# Minibinder variants against a DUF2018 domain-containing protein

Target, a DUF2018 domain-containing protein: MITFNFDKEYTTTPYARNEEHDKEKNGKDFEENYLSKWINEKREVLIKVDNLELPFSDSFVDASFCKLIRQDKELFNKYIKIDDKTEDEKDLLNTIKEVLARQ

Starting binder: SKLIRLLIQELKEAVKNVNIELFLDVYKKQKELFPKEEVKRYFRKVIETIERKKGPKTAKEAEELIAKLN

In silico complex, binder last:
């Protein structure tokens, strides 16, 4: 199982849904190049979030984590684990729950 | 777009430097661009981040200024 530190390896400001708002670091990019890649490779990943400069936006989470959970929740949960120790991790988990509930 | 990217950079700077005037300015500009309830919810989370990093007094000041604009 690989440990991935989101705020060190990707971004400290996960705000943008797609490339229209941030060409390099956005929810669509994270879904396509990290989350989906790990799932397709059958690679188990623990995501840690230690110290964001700005919290996850609904748009980022909707386009990344929530997109894949809506497609296949069991498959997502098989490979992607989100830690629940830090306040940023707890906020991410809560944000996922809230965004999914709005459907 | 370039405007939204600039606003996020300004917000990051406002939180880092405890610049309440810049924080308020970014809030006003984002309310013009996005649904009000979405902006309010996100900025509540930003205030919680300020509280963890800078303490409850700073967070309360930011919260009170946001409330005056609503």
């Amino acid at each position: 199982m690989i440990t991935f530190n989101f705020d060190k390896e990707y971004t400290t400001t996960p705000y943008a849904r797609n490339e229209e708002h941030d060409k390099e670091k956005n929810g669509k990019d994270f879904e396509e190049n990290y989350l989906s890649k790990w799932i397709n490779e059958k690679r188990e990943v623990l995501i840690k979030v230690d110290n964001l400069e700005l919290p996850f936006s609904d748009s980022f989470v909707d386009a990344s984590f929530c997109k894949l959970i809506r497609q296949d929740k069991e498959l997502f949960n098989k490979y992607i684990k989100i830690d629940d120790k830090t306040e940023d991790e707890k906020d991410l988990l809560n944000t996922i729950k809230e965004v999914l509930a709005r459907q | 777009s370039k405007l939204i990217r600039l606003l996020i950079q300004e917000l990051k700077e406002a939180v880092k430097n405890v610049n309440i005037e810049l924080f308020l300015d970014v809030y006003k500009k984002q309310k013009e661009l996005f649904p009000k309830e979405e902006v309010k919810r996100y900025f509540r989370k930003v205030i919680e981040t300020i509280e963890r990093k800078k303490g409850p007094k700073t967070a309360k000041e930011a919260e009170e200024l946001i409330a005056k604009l609503n």

All structures and outcomes here came from computational prediction, and none was measured in an experiment.

1. I20L/R41N/K53R outperformed the starting design in silico and became the parent, the design on which further mutations were made. On binder helix 3, R41 had formed salt bridges with target D58 and E98 but lay near target R102. N41 hydrogen-bonded to D58, possibly avoiding repulsion between the arginines. R53 kept the lysine's hydrogen bond to the target L52 backbone and traded one to target N51 for the target E53 backbone. Position 20, on helix 2, made no steady target contact before or after.

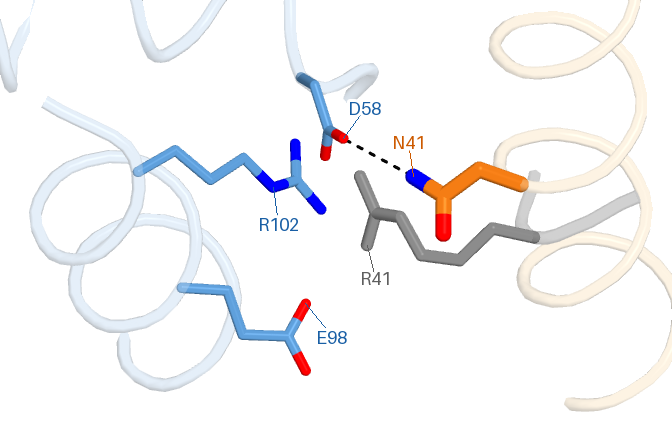
R41N with target D58, E98 and R102, showing the old side chain in gray, the new in orange and target residues in blue. The close-ups each come from a single predicted structure, whose polar contacts are dashed; the discussion ignores those that don't recur across predictions.

2. I4V/R5V was predicted to bind better and was carried forward. On helix 1, V4 lay against target Y15 and H21 as the isoleucine had. R5 had only grazed target H21 and D22, whereas V5 packed against D22. Compact side chains may fit this target loop more easily, although neither mutation was tested alone.

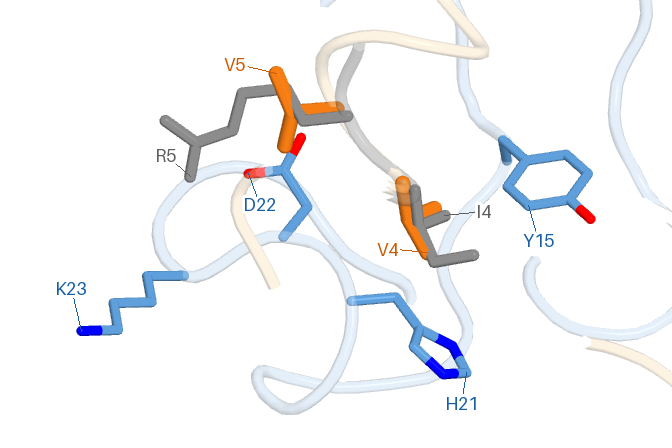
I4V/R5V with target Y15, H21, D22 and K23.

3. V4Y/Q30Y/R53A came out behind in the prediction and was dropped. Y4 touched target H21 but no longer Y15, and Y30, on helix 2, only brushed that ring where the glutamine had hydrogen-bonded to it. A53 gave up the bonds to the backbone of target L52 and E53. Any of these losses could have contributed.

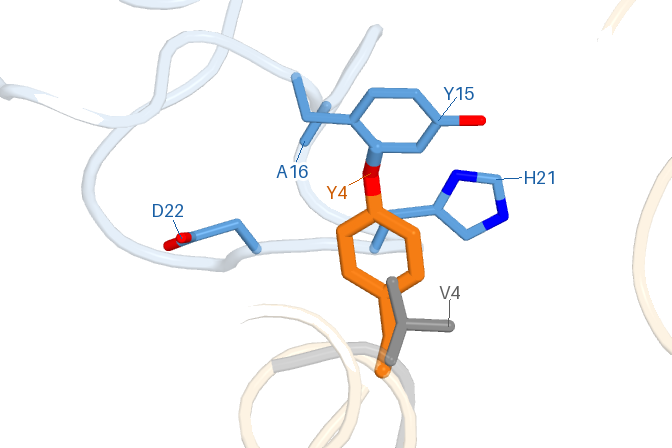
V4Y with target Y15, A16, H21 and D22.

4. For V4L/R52P/R53K, the predicted effect was strongly negative. The binder could not be placed reliably, so its new contacts were unknown. In the parent, R52 had rested on target E87 and formed a salt bridge with target D88. Proline cannot supply that charge and tends to break helices, making it a likelier cause than the two conservative mutations.

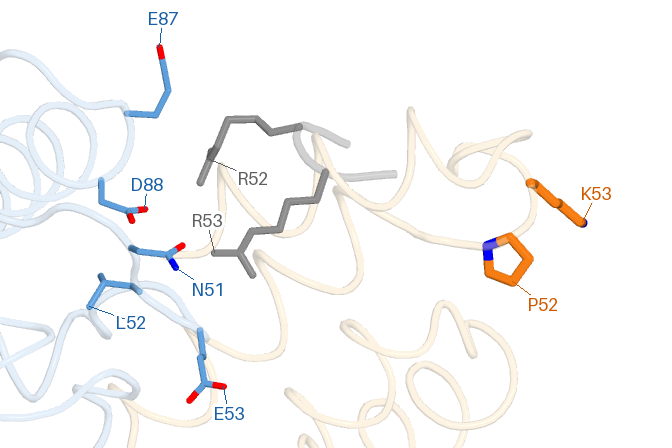
R52P/R53K laid onto the parent's pose, with target N51, L52, E53, E87 and D88.

5. E38Y/Y42N, both on helix 3, was predicted to bind far worse, and no dependable complex emerged. E38 had scarcely reached target S59, but Y42 had packed against target Y15, P55 and S57 and hydrogen-bonded to the P55 backbone. Asparagine is probably too small to replace the ring across that surface.

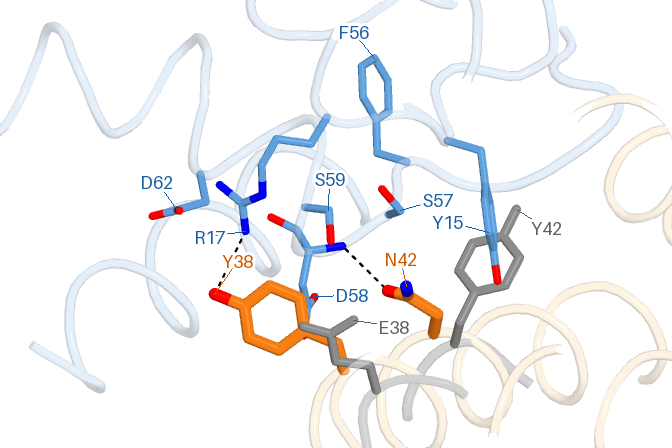
E38Y/Y42N with target Y15, R17, F56, S57, D58, S59 and D62.

6. S1N/Y42F underperformed by a wide margin in silico. At the binder's N-terminus, N1 kept the backbone hydrogen bond to target E20 and added contact with target H21, while V5 lost target D22. F42 preserved the ring packing but, lacking a hydroxyl, could not bond to the target P55 backbone. This variant could not separate the missing bond from the altered N-terminus.

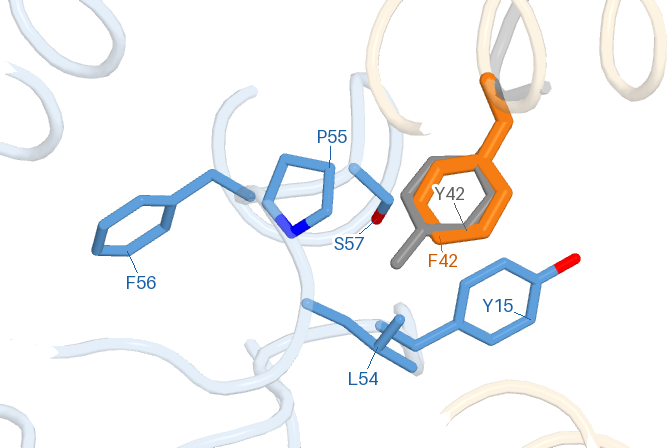
Y42F with target Y15, L54, P55, F56 and S57.

7. The predicted effect of I8L/E38Q was negative. On helix 1, L8 still met target Y15 but touched L54 in place of T13, and Q38 had no steady partner. V5 also lost target D22, R53 lost its bond to target E53, and K45 switched from target D58 to D91. The different branching of leucine may have shifted the binder's seating.

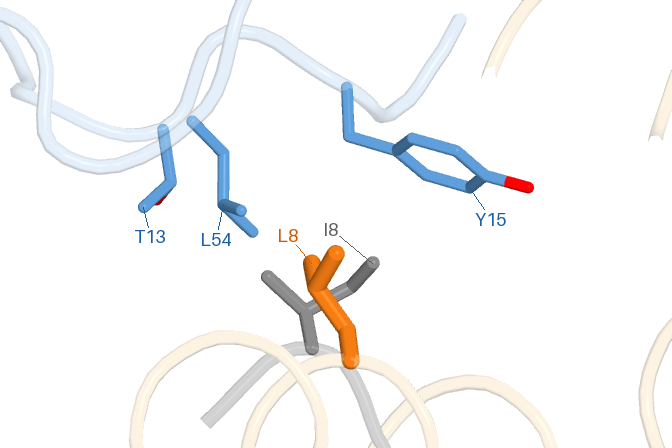
I8L with target T13, Y15 and L54.

8. L11M/Y42M/K45V fell far behind the parent in the prediction and gave no trustworthy placement. L11 had rested on target L54, and K45 had lain along target P55 while forming a salt bridge with D58 and a hydrogen bond to T95. Valine has neither that reach nor that charge, and removing the Y42 ring as well probably stripped helix 3 of much of its hold.

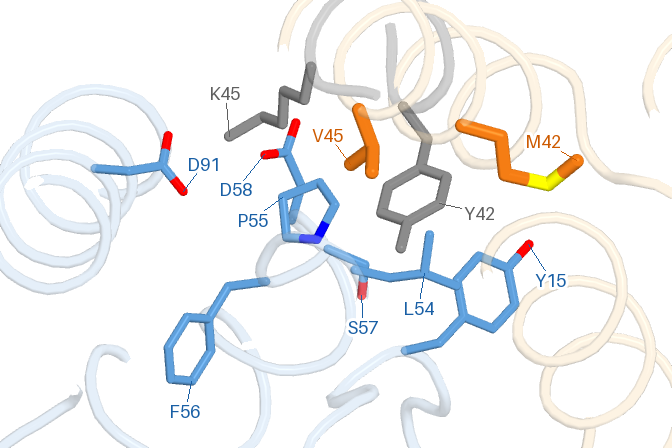
Y42M/K45V laid onto the parent's pose, with target Y15, L54, P55, F56, S57, D58 and D91.

9. I8V/F34R was predicted to bind worse. The shorter V8 kept target Y15 but lost T13. F34, in a binder loop, had packed against target Y15 and H21, whereas R34 offered only a hydrogen bond to Y15. Binder S1, V5 and N41 also lost contacts. Thinner nonpolar cover around the target tyrosine is a plausible explanation.

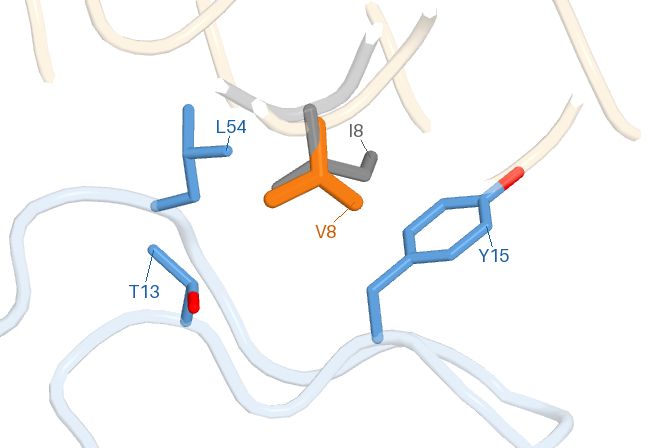
I8V with target T13, Y15 and L54.

10. K45Q/R53M greatly underperformed in silico, leaving the binding position unresolved. Both mutations removed positive charge from helix 3, which faced an acidic surface. Glutamine cannot form the salt bridge with target D58, and methionine cannot replace the arginine's hydrogen bonds to the target backbone. Either loss may have mattered.

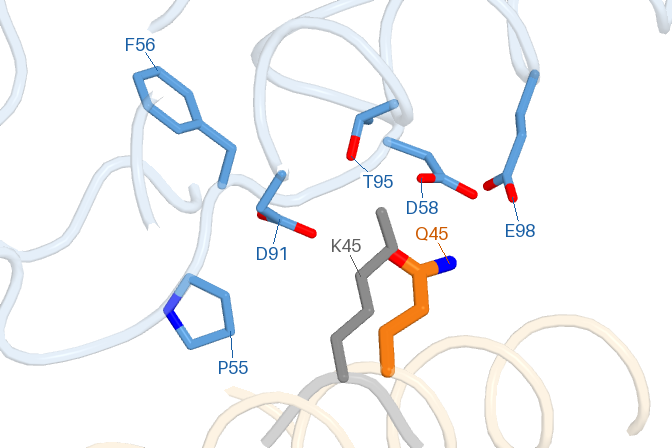
K45Q laid onto the parent's pose, with target P55, F56, D58, D91, T95 and E98.

11. E10Q/Q30M came out ahead in the prediction and replaced variant 2 as the parent. M30 packed against target Y15 where Q30 had hydrogen-bonded to it, suggesting that a flexible nonpolar side chain suits this ring. Position 10, on helix 1, had no steady target contact in either form, though removing a negative charge could also have helped against an acidic target.

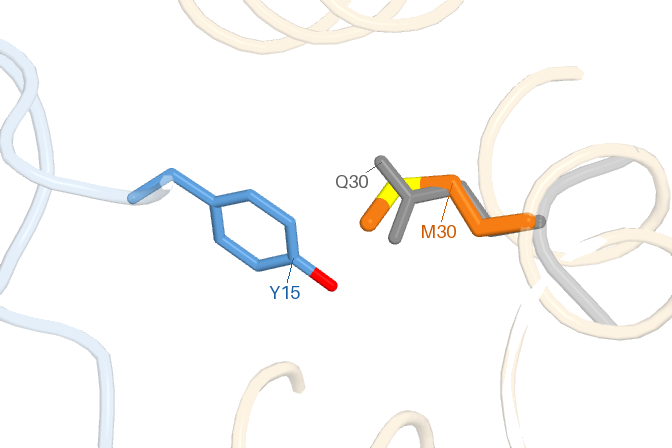
Q30M with target Y15.

12. K12A/Y42F left predicted binding about the same and was not adopted. A12, on helix 1, still touched target E53 and L54 but lost the salt bridge to E53. F42 again kept its packing without the bond to target P55, and V46 gained contact with target L54. Both polar contacts therefore seemed dispensable here. That casts suspicion on S1N in variant 6, although the parents differed.

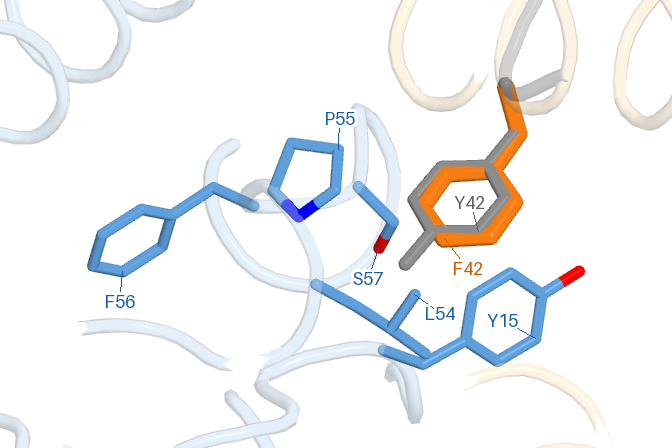
Y42F with target Y15, L54, P55, F56 and S57.

13. P56K/A59G came out level in the prediction, and the parent was retained. Both positions lay on binder helix 4 and had no steady target contact before or after, which probably explains the tolerance.

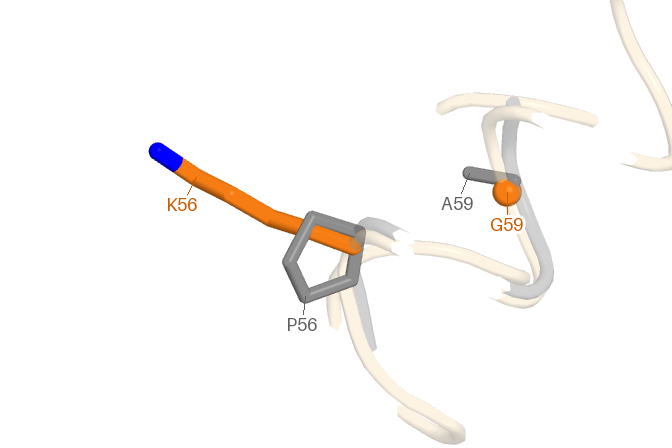
P56K/A59G, with no target residue close enough to be drawn.

14. L11E/Y42Q had a large negative predicted effect. Q42 kept the hydrogen bond to the target P55 backbone and contact with S57, but no longer packed against target Y15 or P55. E11 still touched target L54, placing a charge beside a nonpolar side chain, and V5, F34 and N41 lost contacts. Alongside variant 12, this suggested that the ring at position 42 mattered more than the hydrogen bond, although L11E may have shared the blame.

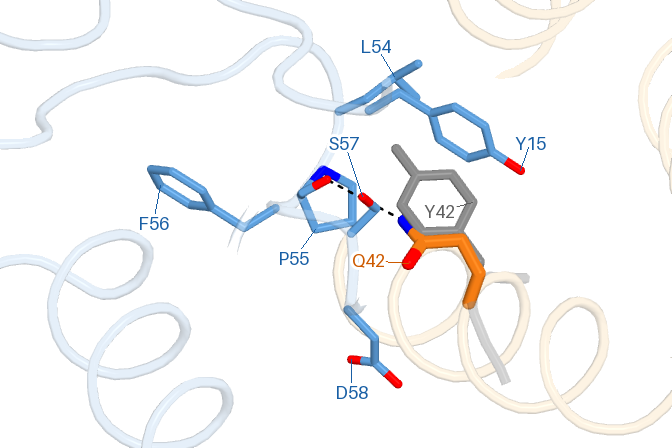
Y42Q with target Y15, L54, P55, F56, S57 and D58.

15. With I8V/Y42T/K45M, the binder was predicted to bind much worse and had no convincing position on the target. The mutations shortened a side chain that had reached target T13, removed the ring beside target P55 and neutralized the partner of target D58. As in variant 8, changing positions 42 and 45 together may have undermined the center of the interface.

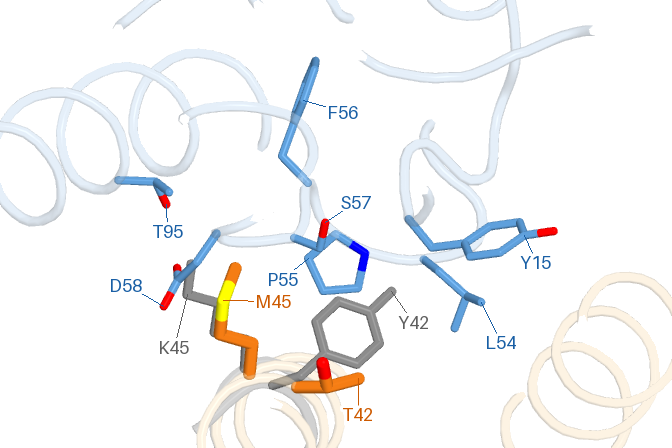
Y42T/K45M with target Y15, L54, P55, F56, S57, D58 and T95.

16. E38D/R52L underperformed heavily in silico. In this parent, E38 hydrogen-bonded to target S59, which the shorter D38 did not reach. L52 rested on target E87 as the arginine had, but brought no positive charge to that acidic helix. N41 and K45 both lost target D58, with K45 turning to target D91 and the F56 backbone. The disrupted polar contacts, the lost charge or both could account for the result.

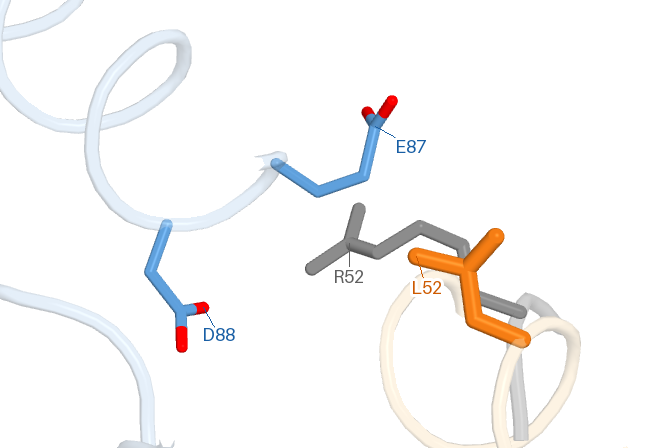
R52L with target E87 and D88.

The best design was variant 11, which carried I4V/R5V/E10Q/I20L/Q30M/R41N/K53R and was predicted to bind far better than the start, with a confidently modelled interface.

Final binder: SKLVVLLIQQLKEAVKNVNLELFLDVYKKMKELFPKEEVKNYFRKVIETIERRKGPKTAKEAEELIAKLN

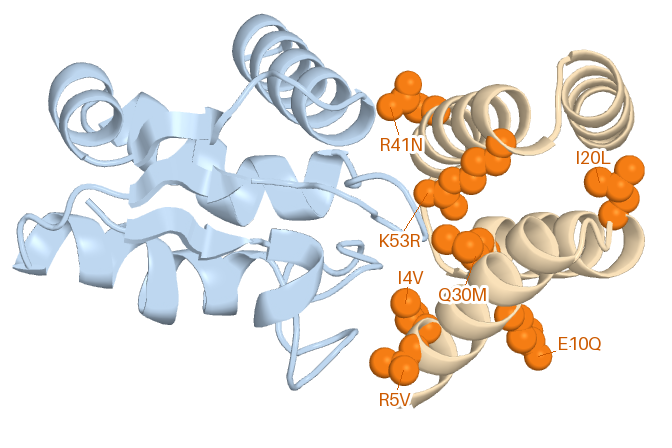
The whole final complex, with the target in pale blue, the binder in pale orange and side chains that differ from the start as orange spheres.

Mutations always came in groups, so preferences at single positions are inferences. The predictions favored nonpolar cover around target Y15, supplied by compact V4, branched I8, flexible M30 and aromatic F34, with V5 nearby on target D22. They favored an aromatic ring at binder position 42 spanning target Y15, P55 and S57, supported by nonpolar L11 and V46 on target L54 and P55. Along helix 3, they favored hydrogen bonds from E38 and N41 to target S59 and D58, and long positive side chains: K45 at target D58 and T95, R52 beside target E87, and R53 on the backbone of target L52 and E53.

The predictions disfavored variants with a nonaromatic residue at binder position 42, an uncharged one at 45, 52 or 53, a charge at 11 or 34, tyrosines at 4 and 30, or a replacement for I8 or E38. Losing the K12 salt bridge and mutating positions 56 and 59 appeared to be tolerated.